A nanobody against the helical face of a sugar transporter subunit

The surface this nanobody covers is built from helices, with charged side chains set among nonpolar ones. It belongs to subunit IIA of a PTS lactose/cellobiose transporter from Lactobacillales. All structures and effects on binding described here are computed, not measured.

Target: MMKSNTQSNENLDAAMNLIVNGGNARSSAMAAIKAARMGDFETAAAKLAEADTYIKEAHTKETALLTAEASGEPVNITLLMIHGQDHLMNAITIRDLADEFITLYQRQAKQ

Starting nanobody: QVQLQESGGGLVQPGGSLRLSCAASGTDLRFSSLGWYRQAPGKERELVASIGIFGTTTYAESVEGRFTISRDNVKNTLYLQMNSLKPEDTAMYYCRDKSDASWGQGTQVTVSS

The predicted pose of the binder on its target:
Amino acid sequence: MMKSNTQSNENLDAAMNLIVNGGNARSSAMAAIKAARMGDFETAAAKLAEADTYIKEAHTKETALLTAEASGEPVNITLLMIHGQDHLMNAITIRDLADEFITLYQRQAKQ
Amino acid sequence: QVQLQESGGGLVQPGGSLRLSCAASGTDLRFSSLGWYRQAPGKERELVASIGIFGTTTYAESVEGRFTISRDNVKNTLYLQMNSLKPEDTAMYYCRDKSDASWGQGTQVTVSS
């Protein structure tokens, strides 16, 4: 049997975890930029830390599947998992840009 | 939560080198945005170097070209290679997972004749 109900449930759970936490990470990163633009650097730092927490949470169910694949166990890839990965990759990129925006606004405030 | 332990500080002459280490437990550094920070007496903490999840590094202007941040995913350890050290680099150095609000005890670097 190449596929079981357990792996199908794990794949769906991993995909939804990627989508939800990736989306939350992106929202927090954008909120960090907005806070920094308003000069509220304490909130900006807190929102960026939230984004980092969501990014870490997004990996939790995927890491188990990656470990299984690395040990030779087949993993079924779905379009929903690919979509979940897109959310996560975008969130990481936006998070990195948000960090740069916070730095920029901090330097401007010191002028 | 995340437990990061800094080491490798010490007393060094100007122009010398040190390599700081940051051993992690309770987190996988592959999935973390990480930084080295420093605090000199009477000054605010400042970011010295950072490394993102995709491996992009950034450096404070005062250390660029002299310091190198790196991550060893096998040892789950973050490093800061500090070359061409100056008295102005004297500070307590901290590593940090940027999702974590807390600070460790740090490791002291003193650059002096």

Numbering runs sequentially along each chain, without an antibody scheme. Each variant carries substitutions in the binder and is compared with the template, the best design so far.

1. What happens with F31Y/T56S? The calculation strongly disfavors it. Binder Phe31, in CDR1, rests against target His59, while binder Thr56, in CDR2, has no lasting contact. The variant has no reliable pose. Tyrosine's extra hydroxyl may fit poorly, but its effect cannot be separated from the serine's.

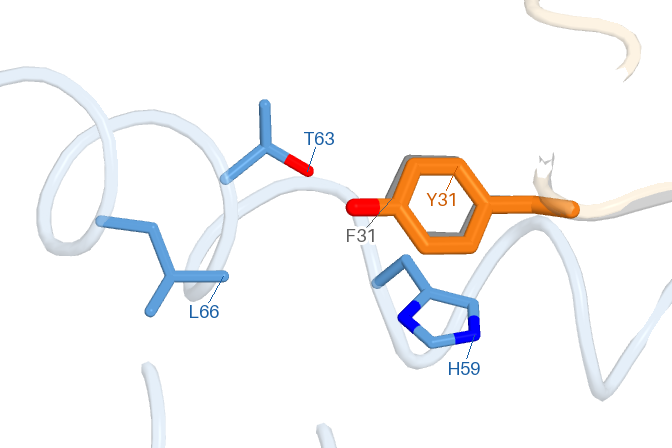
F31Y laid onto the template's pose near target His59, Thr63 and Leu66, with the old side chain gray, the new one orange and target residues blue. Dashes in these pictures mark polar contacts in a single prediction; the discussion ignores those that don't recur across predictions.

2. How does F31L/S99M fare? It is heavily disfavored. Leucine removes the aromatic ring beside target His59, and methionine replaces the small CDR3 serine lying against target Asp52. No dependable pose emerges, perhaps because a long nonpolar chain suits that carboxylate poorly.

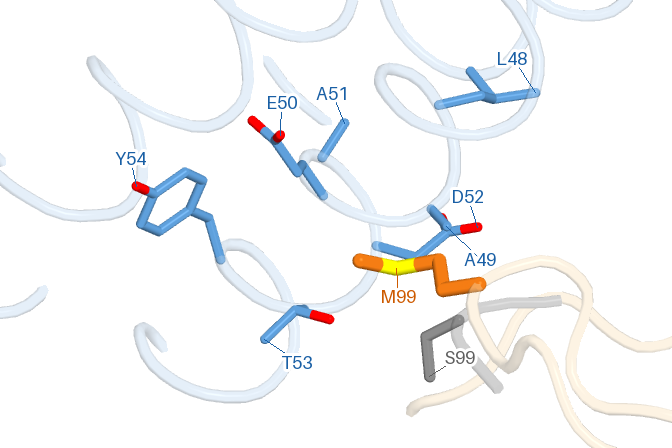
S99M laid onto the template's pose, near target Leu48, Ala49, Asp52 and Thr53.

3. What about S33A/T58S? The calculation goes strongly against it. Binder Ser33 only grazes target Asp52 and Arg95, and binder Thr58 only grazes target Glu100. Such faint contacts do not explain why the variant's placement becomes uncertain.

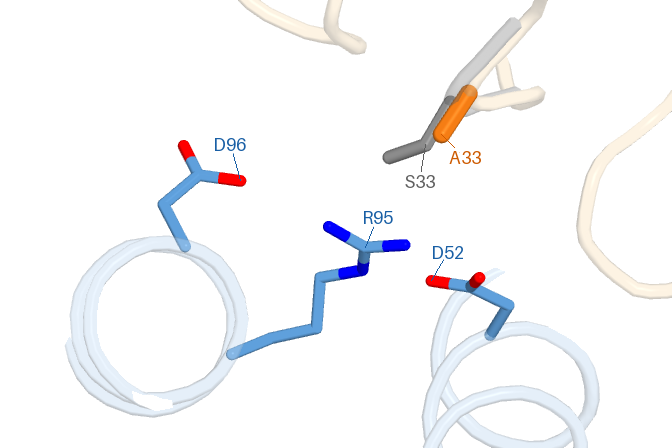
S33A with target Asp52, Arg95 and Asp96.

4. Where does F54H/S99R lead? To a strongly disfavored variant. Binder Phe54, in CDR2, lies on nonpolar target Met89 and Ile92, and histidine makes that ring more polar. Arginine could in principle pair with target Asp52, but is much bulkier than serine. No trustworthy pose is available to test either idea.

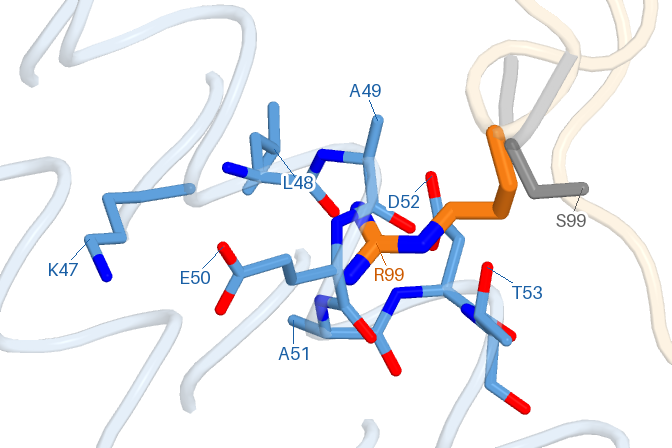
S99R laid onto the template's pose, near target Leu48, Ala49, Asp52 and Thr53.

5. What follows from D97A/K98R? The calculation disfavors it by a wide margin. In CDR3, binder Asp97 forms a salt bridge with target Lys56, and binder Lys98 forms one with target Asp99. Arginine keeps its charge but alanine does not, a plausible reason why no settled pose results.

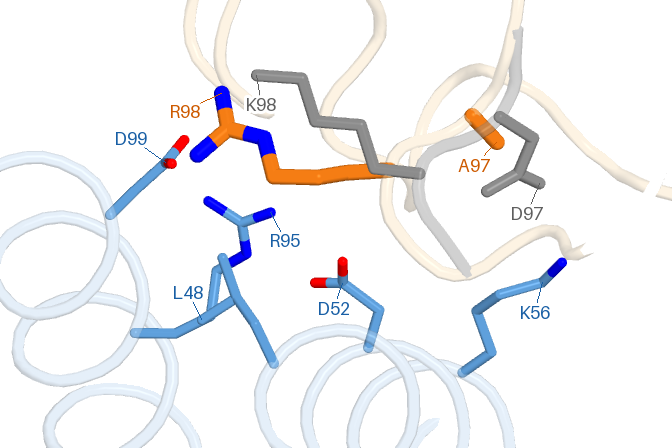
D97A/K98R laid onto the template's pose, with target Asp52, Lys56, Arg95 and Asp99.

6. And S33V/K98R? This variant is disfavored. Valine puts a branched nonpolar group where serine brushed target Asp52 and Arg95, while arginine enlarges a positive side chain already close to that same Arg95. The pose is unreliable, so neither can be singled out.

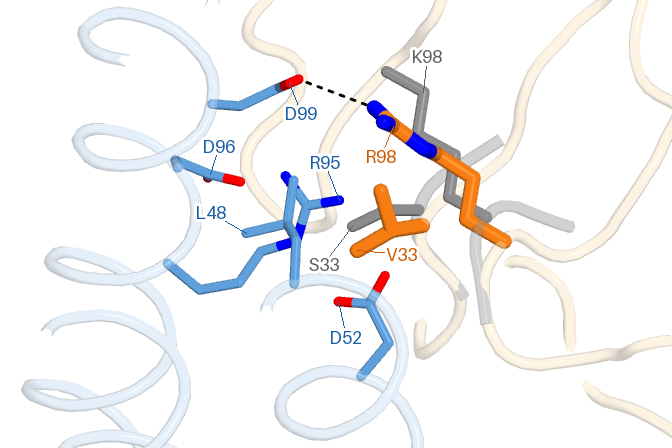
S33V/K98R with target Asp52, Arg95, Asp96 and Asp99.

7. What does F31Q/S33Q do? It is strongly disfavored. Glutamines replace both the ring on target His59 and the small serine near target Arg95. Flexible amides might fit these spaces less well, though the model cannot place the variant with confidence.

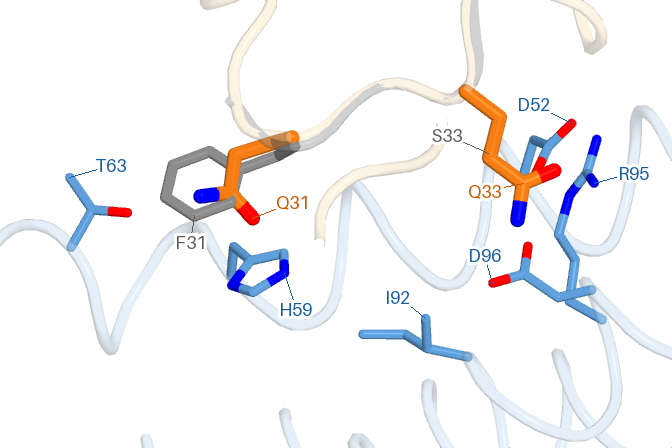
F31Q/S33Q laid onto the template's pose, with target Asp52, His59, Ile92 and Arg95.

8. What comes of I53Y/K98R? The calculation favors it, and it becomes the template. Binder Ile53, in CDR2, packed only on target Ile92. Tyr53 lies against target Asp52, Ile55, Ile92 and Arg95, hydrogen bonds to Asp52 and makes a backbone hydrogen bond to Asp96. Binder Arg98 keeps the bridge to target Asp99 and stays near Arg95. A broad ring with a polar tip plausibly suits this mixed patch, although the substitutions are not tested separately.

The pose also shifts. Binder Ser50 gains a hydrogen bond to target Asp99, and binder Phe54 and Tyr59 gain backbone hydrogen bonds to target Asp96 and Arg107, respectively. Binder Thr27 loses its hydrogen bond to target Lys56, while binder Phe31 and Phe54 leave target His59 and Met89.

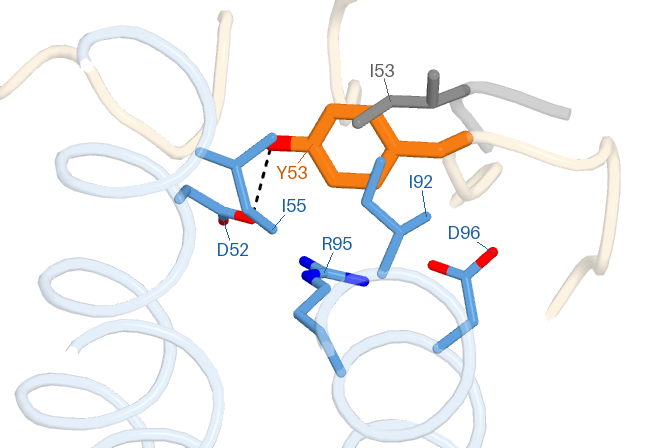
I53Y with target Asp52, Ile55, Ile92, Arg95 and Asp96.

9. How is T56S/Y59F received? It is favored, and both substitutions carry forward. Binder Thr56 packed on target Glu100, whereas serine only skims Glu100 and Asp96. Binder Phe59 retains the backbone hydrogen bond to target Arg107, which needs no tyrosine hydroxyl. Binder Phe31 returns to target His59 and binder Tyr53 gains packing on target Asp96, while binder Glu61 leaves target Arg107. The benefit may come from this resettling.

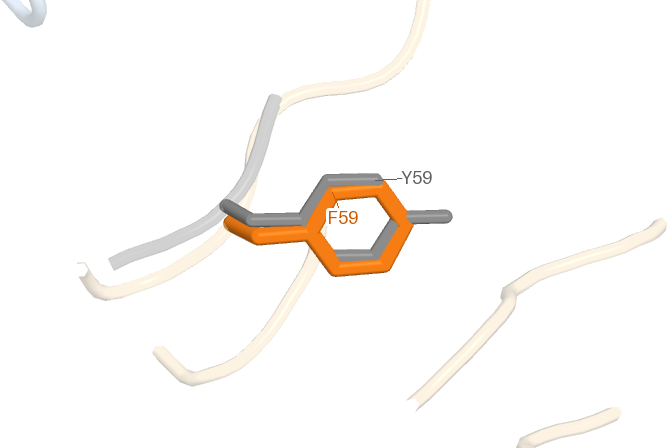
Y59F, with no target residue close enough to be drawn.

10. What is the effect of F31R/Y53N? The calculation sharply disfavors it. Arginine replaces the ring on target His59. Asparagine can hydrogen bond, but is probably too short to span target Asp52, Ile55, Ile92 and Arg95 as tyrosine does. The variant lacks a credible pose.

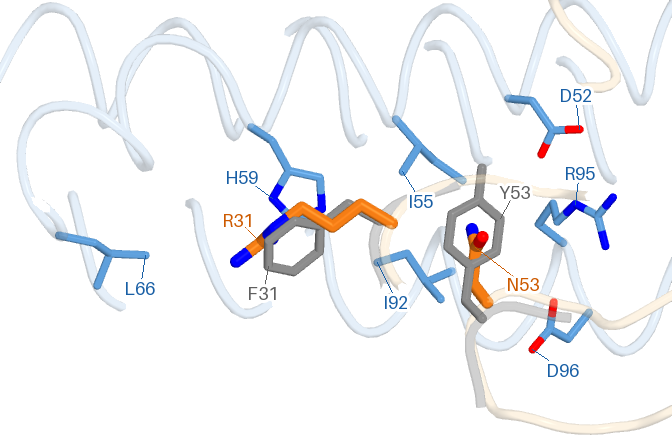
F31R/Y53N laid onto the template's pose, with target Asp52, Ile55, His59, Ile92 and Arg95.

11. How does F54H/S56K compare? It is strongly disfavored. Binder Phe54 packed on target Ile92 and Thr93 with a backbone hydrogen bond to Asp96, but histidine merely brushes Met89 and Ile92. Binder Lys56 gains a salt bridge to target Glu100, and binder Thr27 regains its bond to target Lys56. However, binder Ser50 loses its bond to target Asp99, and binder Tyr53 stops packing on target Asp52 and Arg95. The gains apparently cannot offset a loosened center.

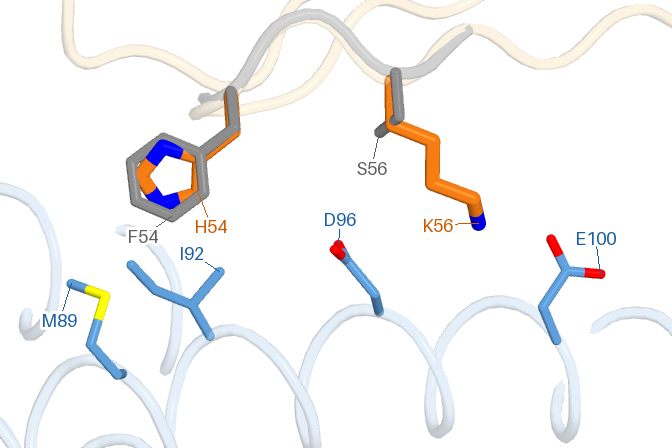
F54H/S56K with the old binder laid onto the new pose, showing target Met89, Ile92, Asp96 and Glu100.

12. What of Y53L/T58D? The calculation comes down heavily against it, and no firm pose is found. Leucine lacks the hydroxyl with which binder Tyr53 can bond to target Asp52. Aspartate brings negative charge to where binder Thr58 skirted target Asp99, Glu100 and Thr103, inviting repulsion from the acids. Either could be responsible.

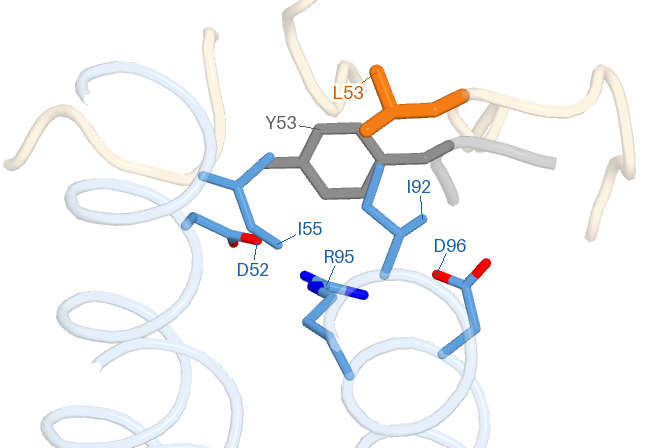
Y53L with target Asp52, Ile55, Ile92, Arg95 and Asp96.

13. How does F31R/G52L turn out? It is disfavored. Binder Arg31 still packs on target His59 and adds a salt bridge to Glu62. Binder Gly52 scarcely met target Arg95 and Asp96, whereas leucine presses on Asp96 and Asp99. Binder Ser50 loses its bond to target Asp99, suggesting that nonpolar bulk crowds these acids.

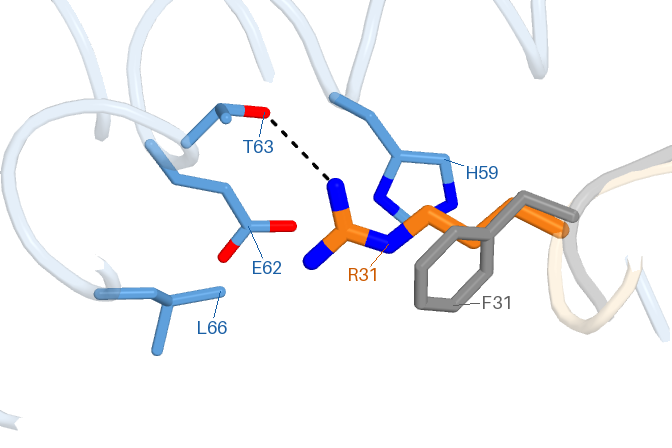
F31R with target His59, Glu62, Thr63 and Leu66.

14. What results from S32R/F59S? The calculation disfavors this pair. Binder Ser59 preserves the backbone hydrogen bond to target Arg107. Binder Ser32 had no stable contact, but arginine reaches the edge of target Lys56, and binder Asp97 loses its bridge to that lysine. The added positive charge may disturb the pairing.

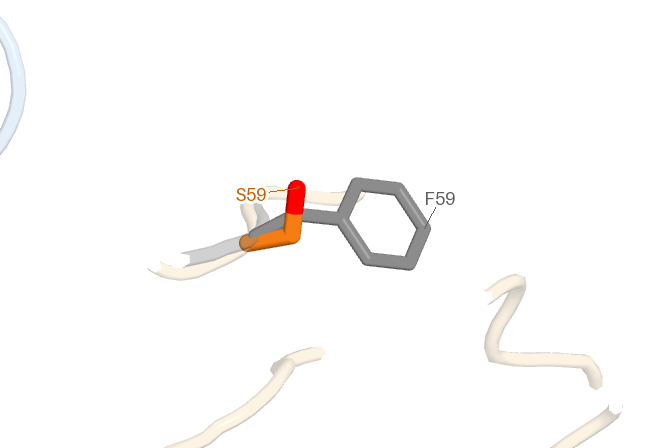
F59S, with no target residue near enough to be drawn.

15. What does S33R/D97N bring? A strongly disfavored variant, with no convincing pose. In this template binder Ser33 hydrogen bonds to target Arg95, so arginine there risks crowding and repulsion. Asparagine, meanwhile, removes the charge that paired binder Asp97 with target Lys56.

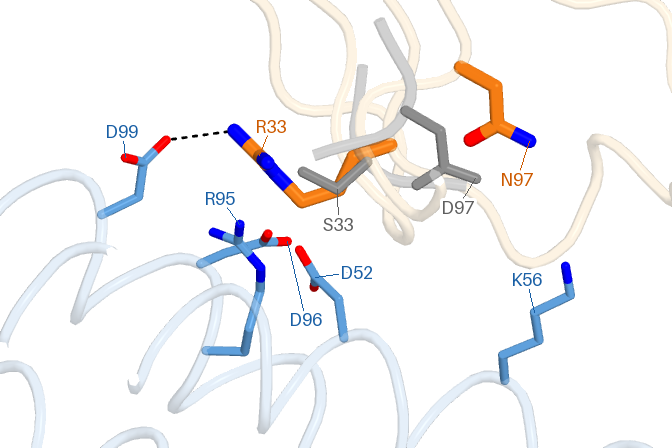
S33R/D97N with target Asp52, Lys56, Arg95, Asp96 and Asp99.

16. What happens with S33A/F54T? The calculation favors it, and both substitutions are kept. Binder Ala33 gives up the hydrogen bond to target Arg95 and only grazes it and Asp52. Binder Thr54 loses the ring's packing on target Ile92 and Thr93, but keeps the backbone bond to Asp96 and adds a side-chain one, plausibly repaying those losses. Binder Glu61 returns to target Arg107, while binder Tyr53 stops packing on target Asp96. S33A was disfavored in variant 3, so its partner substitution or the changed template evidently matters.

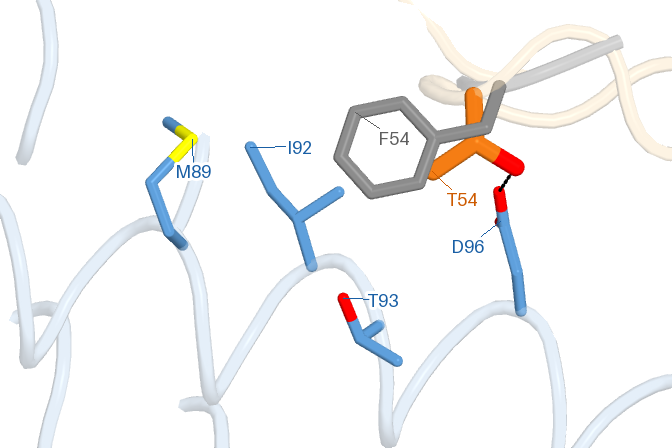
F54T with target Met89, Ile92, Thr93 and Asp96.

The best design combines S33A/I53Y/F54T/T56S/Y59F/K98R. The calculation strongly favors it over the start and models its interface with confidence.

Final nanobody: QVQLQESGGGLVQPGGSLRLSCAASGTDLRFSALGWYRQAPGKERELVASIGYTGSTTFAESVEGRFTISRDNVKNTLYLQMNSLKPEDTAMYYCRDRSDASWGQGTQVTVSS

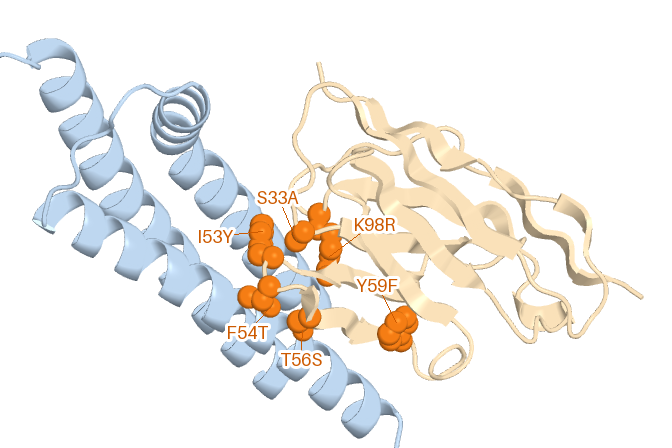
The final complex, with the target pale blue, the binder pale orange and side chains that differ from the start as orange spheres.

For this target, the predictions favor a CDR2 anchor with polar contacts around it. Binder position 53 suits tyrosine, whose ring covers target Ile55, Ile92 and Arg95 while it hydrogen bonds to Asp52. Small hydroxyl-bearing residues serve the target's acids: binder Thr54 bonds to Asp96, binder Ser50 bonds to Asp99, and binder Thr58 packs on Asp99 and Glu100.

In CDR3, the favored arrangement has an acid at 97 for target Lys56, a base at 98 for target Asp99, and serine at 99 lying on target Asp52 and bonding to Lys56. Target Arg107 is held by a backbone bond with binder Phe59, packing from framework Glu61 and a salt bridge from framework Glu64.

The predictions argue against replacing binder Tyr53 or Phe31, neutralizing binder Asp97, putting histidine at binder position 54, or adding bulk at binder positions 32, 33, 52 and 99. Because substitutions always come in pairs here, each caution is an inference. New salt bridges at the rim do not appear to compensate for lost hydrogen bonds and packing at the center.